Editing an antibody Fv against a DUF465 domain-containing protein

The target is a DUF465 domain-containing protein from Pseudomonadota, and the sequence used here may be a single domain of it. Its binding site is a mostly helical surface that mixes charged and hydrophobic side chains.

Target sequence: MFPEYRDLISKLKVEDAHFARLFERHNELDQKIKNQEANIELATHEEIENLKKEKLHIKDELYAILKQKA

Starting antibody Fv: VH: EVQLVQSGAEVKKPGESLKISCKGSGYDFTSFDIGWVRQMPGKGLEWMGDIYPYVSVTTYSEKFKVQVTISADKSISTAYLQWSSLKASDTAMYYCAREMPSLKYSKEEQFSYWGQGTLVTVSS VL: DIVMTQTPLSLSVTPGQPASISCRSSQSLVLTDGSNDLHWYLQKPGQSPQLLIYKASNRASGVPDRFSGSGSGTDFTLKISRVEAEDVGVYYCSQEKGYAETFGQGTKVEIK

The site spans target residues Lys11 to Arg25 and His57 to Lys69. Binder residues are marked HC (heavy chain) or LC (light chain), and unmarked residues belong to the target. Numbering runs sequentially along each chain and follows no antibody scheme. All structures and binding effects here are predicted by computation, not measured. Each design is compared with the baseline, the best design so far, which is initially the starting Fv.

1. Q: In CDR-H2, what follows from changing HC tyrosine 54 to leucine? A: The edit is predicted to be deleterious. HC Tyr54 rests against Glu61, and leucine replaces its flat ring and hydroxyl with a branched hydrocarbon. That may suit a charged neighbor poorly, but the variant cannot be placed reliably on the target, so its contacts are unknown.

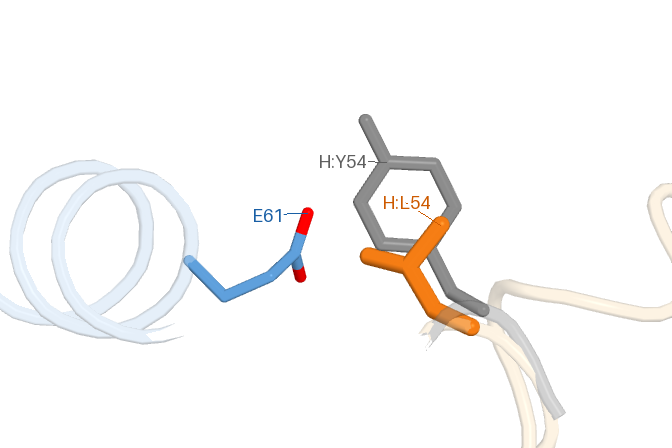
HC tyrosine 54 to leucine is overlaid on the baseline pose near Glu61, with the old side chain gray, the new one orange and target residues blue. Throughout, dashed lines are the polar contacts of just the one model drawn; the text goes by what most predictions agree on, which may be fewer bonds.

2. Q: How does the design fare on changing HC aspartate 33 to isoleucine in CDR-H1? A: It is predicted to bind more weakly. HC Asp33 lies against His18 and hydrogen-bonds to it. The variant's binding geometry is uncertain, but an isoleucine side chain cannot make that bond, which probably contributes.

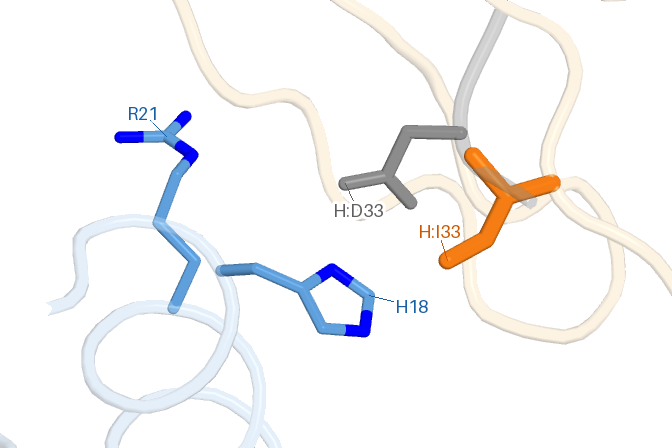
HC aspartate 33 to isoleucine is shown with His18 and Arg21.

3. Q: What is the effect of changing HC tyrosine 54 to aspartate? A: It is predicted to be neutral, and the baseline stays. Ring packing against Glu61 gives way to a hydrogen bond with His57, while the new carboxylate sits near the like charge of Glu61. Gain and cost plausibly cancel. Together with the leucine result, this suggests that a polar group is useful here.

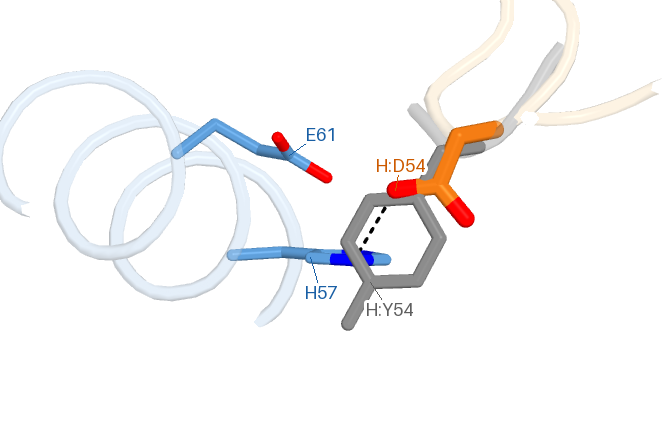
HC tyrosine 54 to aspartate is shown with His57 and Glu61.

4. Q: What happens on changing HC tyrosine 52 to valine in CDR-H2? A: The edit is computed to be unfavorable. HC Tyr52 contacts His18, Leu22 and Glu61 and hydrogen-bonds to Glu61, linking both stretches of the site. Valine is presumably too short to span them and has no hydroxyl, although no dependable pose is available to confirm this.

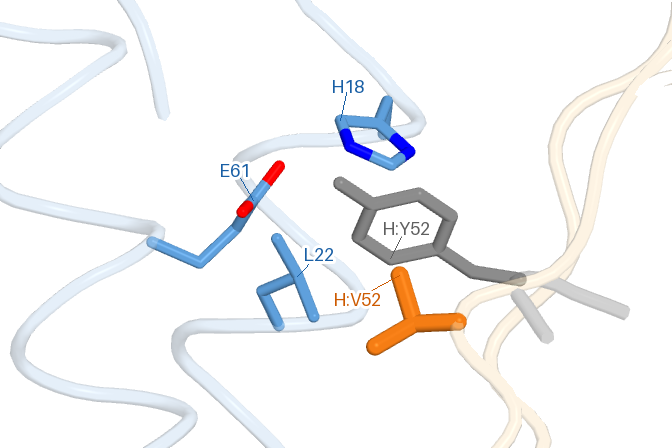
HC tyrosine 52 to valine is shown with His18, Leu22 and Glu61.

5. Q: In the same loop, what comes of changing HC valine 55 to leucine? A: The design is predicted to bind far more tightly and becomes the baseline. HC Val55 touches His57 and Ile58; leucine keeps both contacts and also reaches Glu61. Its extra carbon probably fills space along this helix. Elsewhere, HC Asp50 gains packing against Arg21 and HC Leu103 against Lys69, while LC Tyr99 loses its hydrogen bond to Glu24.

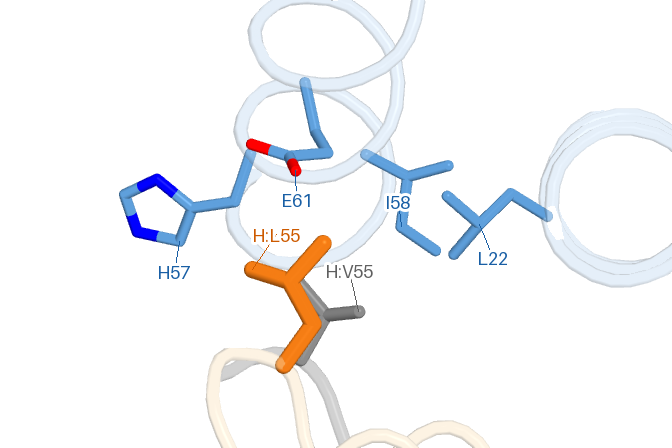
HC valine 55 to leucine is shown with Leu22, His57, Ile58 and Glu61.

6. Q: In CDR-L3, what does changing LC glutamate 101 to tryptophan do? A: The modelled interface improves, and the edit joins the baseline. Both side chains only graze Arg21, so direct contact does not explain the gain. LC Lys97 now meets Glu15 and forms a backbone-to-backbone hydrogen bond with Ala17, and LC Thr32 picks up contact with Lys11, while HC Leu103 leaves Asp16 and Lys69. The benefit may come from a shift in how the light-chain loops sit.

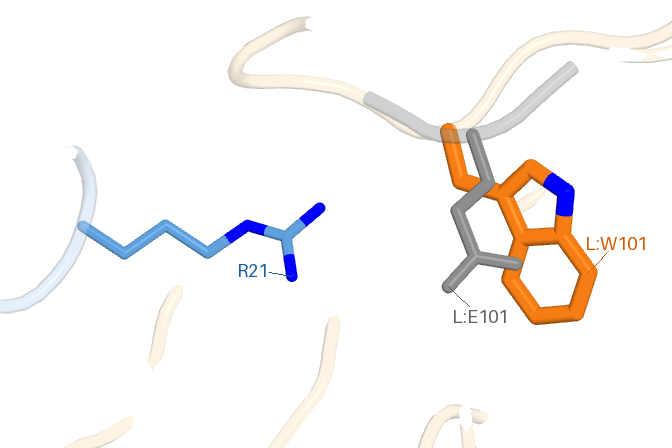
LC glutamate 101 to tryptophan is shown with Arg21.

7. Q: How does changing HC tyrosine 52 to leucine affect the design? A: It is predicted to be severely damaging. The model cannot settle on a bound arrangement. Leucine is longer than valine, but it too lacks the ring and hydroxyl with which tyrosine engages His18, Leu22 and Glu61. Hydrophobicity alone appears insufficient.

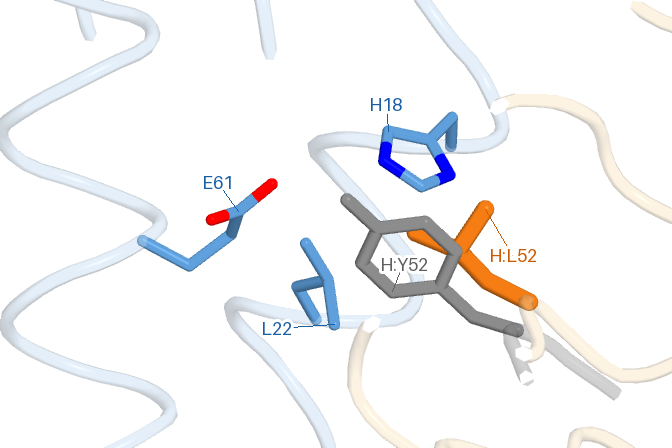
HC tyrosine 52 to leucine is overlaid on the baseline pose beside His18, Leu22 and Glu61.

8. Q: What results from changing LC glycine 98 to threonine in CDR-L3? A: The modelled interface deteriorates. Either residue makes only glancing contact with Ala17 and Arg21. However, HC Trp47 loses its packing against Arg21 and LC Tyr99 against Ala20, even as HC Asp33 gains a salt bridge to Arg21. Glycine may permit a loop shape that branched threonine resists.

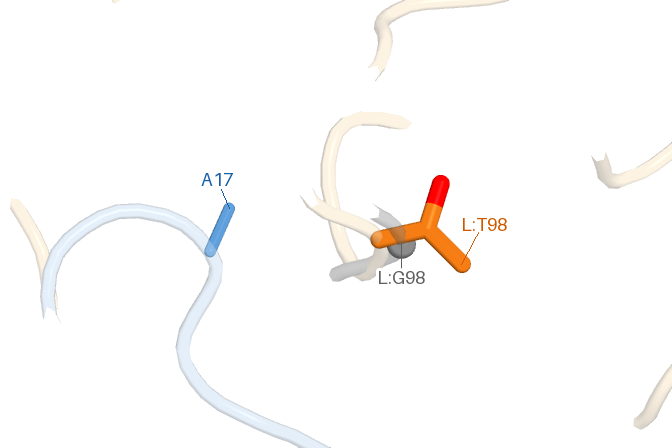
LC glycine 98 to threonine is shown with Ala17.

9. Q: One position along, what about changing LC tyrosine 99 to valine? A: The edit is predicted to be tolerated, with no gain, and is not kept. The tyrosine's packing against Ala20, Arg21 and Glu24 disappears, but the backbone hydrogen bond to Arg21 survives, and HC Asp33 gains a salt bridge to that arginine. The ring seems dispensable, perhaps because the backbone bond does not require it.

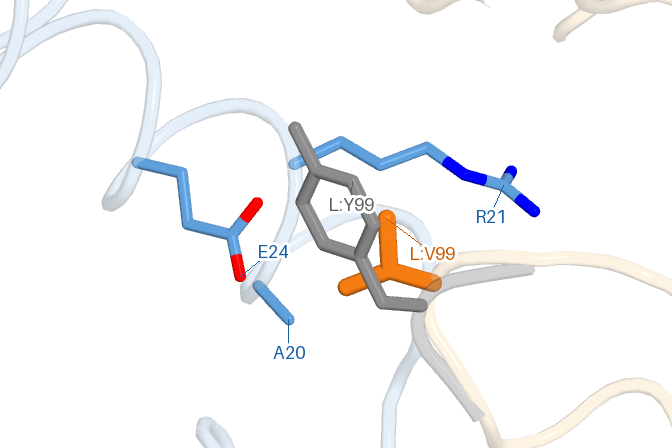
LC tyrosine 99 to valine is shown with Ala20, Arg21 and Glu24.

10. Q: In CDR-L2, what follows from changing LC alanine 60 to phenylalanine? A: The edit is predicted to be beneficial and enters the baseline. Neither residue makes lasting contact with the target. The new contacts arise in CDR-H3, where HC Lys104 forms a backbone hydrogen bond with Lys69 and HC Tyr105 settles against Asp16 and His18. The phenyl ring may act indirectly by helping to position that loop.

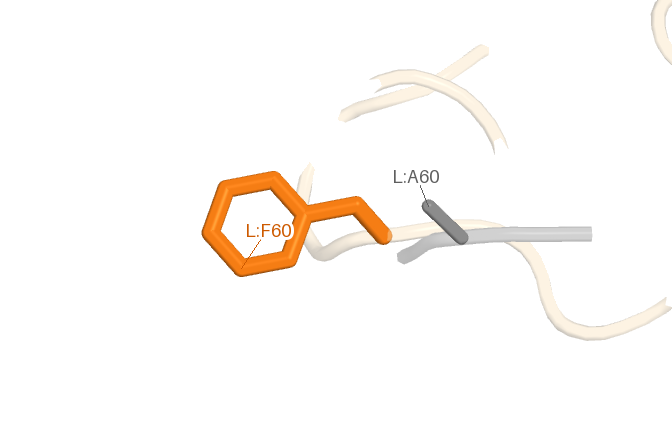
LC alanine 60 to phenylalanine is shown with no target residue close enough to draw.

11. Q: Within CDR-H3, what happens on changing HC serine 102 to proline? A: This design is predicted to bind more weakly. Serine brushes Glu15 and Asp16, and proline brushes these and Ala17, so the contacts offer little explanation. Proline restricts the backbone and removes its amide hydrogen, which could disturb the loop.

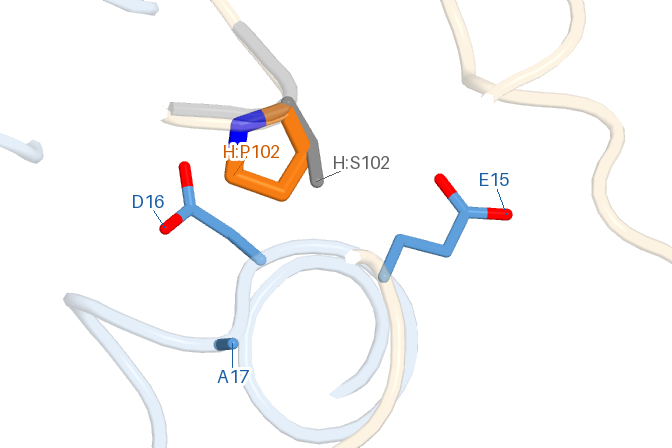
HC serine 102 to proline is shown with Glu15, Asp16 and Ala17.

12. Q: Further along that loop, what does changing HC serine 106 to threonine do? A: The effect is predicted to be neutral, leaving the baseline unchanged. Serine has only a marginal contact with Gln68, and threonine has no persistent target contact. With the hydroxyl retained and little to lose, the added methyl group apparently matters little.

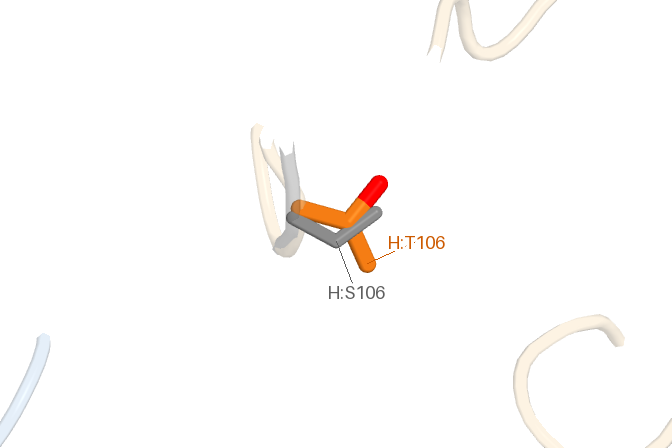
HC serine 106 to threonine is shown with no target residue within drawing range.

13. Q: In CDR-L3, what comes of changing LC glutamate 96 to tyrosine? A: The edit is computed to be unfavorable. Both residues scarcely reach Ala17. Elsewhere, LC Thr32 loses its packing against Glu15, while HC Asp33 gains a salt bridge to Arg21. The added bulk or the missing charge may unsettle the neighboring light-chain loop.

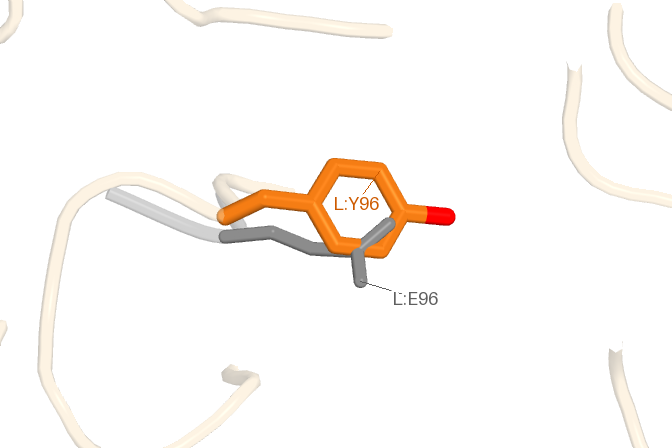
LC glutamate 96 to tyrosine is shown with no target residue near enough to include.

14. Q: How does the design fare on changing HC tyrosine 52 to threonine? A: It is predicted to bind far more weakly, and its placement on the target is unreliable. Threonine has a hydroxyl, but probably holds it too near the backbone to reach Glu61, and offers little surface for His18 and Leu22. As with valine and leucine, the likely problem is the loss of tyrosine's combined reach, ring and polar tip.

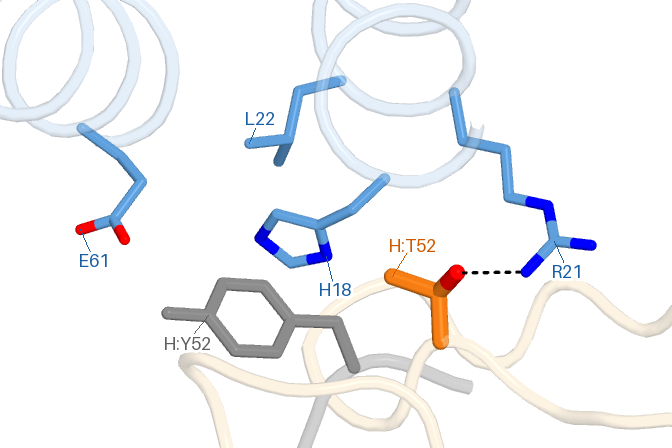
HC tyrosine 52 to threonine is shown with His18, Arg21, Leu22 and Glu61.

15. Q: What is the effect of changing HC leucine 55 to methionine? A: It is predicted to be deleterious. Methionine contacts His57, Ile58 and Glu61 just as leucine does, and HC Asp33 gains a salt bridge to Arg21, so no lost contact accounts for the result. Leucine may offer the best shape, reaching further than valine while being less flexible than methionine.

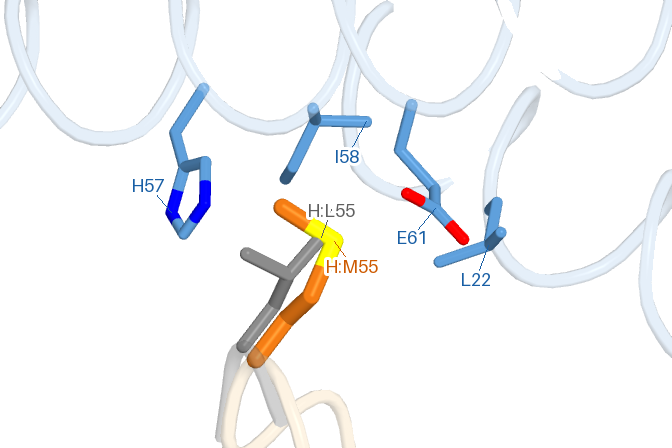
HC leucine 55 to methionine is shown with Leu22, His57, Ile58 and Glu61.

16. Q: In CDR-H2, what results from changing HC aspartate 50 to tyrosine? A: The modelled interface deteriorates. Tyrosine still lies against Arg21 but cannot keep the aspartate's salt bridge, and HC Thr59 also loses its packing there. HC Asp33 forms its own salt bridge to Arg21, apparently without making up the loss. A small acid seems the better partner for this arginine.

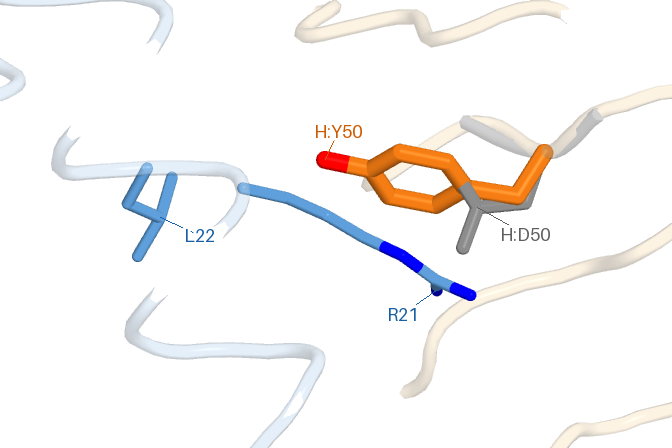
HC aspartate 50 to tyrosine is shown with Arg21 and Leu22.

17. Q: What happens on changing HC aspartate 33 to threonine? A: The edit is predicted to be highly damaging. The hydrogen bond and packing with His18 give way to faint contact with His18 and Arg21. HC Trp47 also loses contact with Arg21, HC Tyr54 leaves Glu61, and HC Tyr105 loses its backbone hydrogen bond to Gln68. Threonine and isoleucine are both uncharged and branched near the backbone, so aspartate's charge or shape may help seat the surrounding loops.

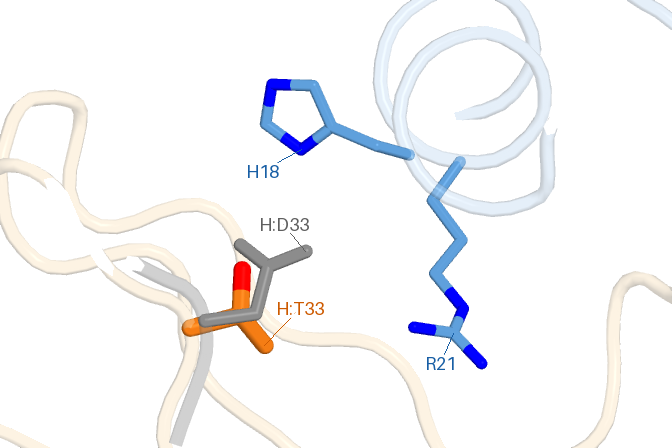
HC aspartate 33 to threonine is shown with His18 and Arg21.

The best overall is design 10, which combines HC valine 55 to leucine, LC glutamate 101 to tryptophan and LC alanine 60 to phenylalanine. It is predicted to bind far more tightly than the starting Fv, and its interface is modelled with confidence.

Final sequence: VH: EVQLVQSGAEVKKPGESLKISCKGSGYDFTSFDIGWVRQMPGKGLEWMGDIYPYLSVTTYSEKFKVQVTISADKSISTAYLQWSSLKASDTAMYYCAREMPSLKYSKEEQFSYWGQGTLVTVSS VL: DIVMTQTPLSLSVTPGQPASISCRSSQSLVLTDGSNDLHWYLQKPGQSPQLLIYKASNRFSGVPDRFSGSGSGTDFTLKISRVEAEDVGVYYCSQEKGYAWTFGQGTKVEIK

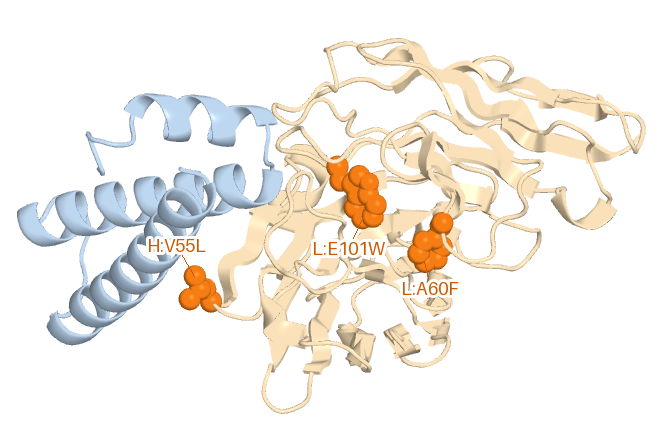
The whole final complex is shown with the target pale blue, the binder pale orange and the side chains that differ from the start as orange spheres.

Against this target, the predictions favor a heavy-chain core with aspartate at HC 33 for His18, aspartate at HC 50 for Arg21, tyrosine at HC 52 spanning His18, Leu22 and Glu61, and leucine at HC 55 against His57, Ile58 and Glu61. In the final model, HC Glu99 also forms a salt bridge with Arg21, HC Tyr105 engages Asp16, His18, Ile65 and Gln68, and LC Thr32 hydrogen-bonds to Glu15, although no edit tests these positions.

The predictions also favor phenylalanine at LC 60 and tryptophan at LC 101, probably as indirect support for the contacting loops. They tolerate aspartate at HC 54, threonine at HC 106 and valine at LC 99. They argue against uncharged replacements for HC Asp33 and HC Asp50, smaller nonaromatic residues at HC 52, leucine at HC 54, and valine or methionine at HC 55. Even positions that hardly meet the target need care, since proline at HC 102, tyrosine at LC 96 and threonine at LC 98 are each computed to be unfavorable.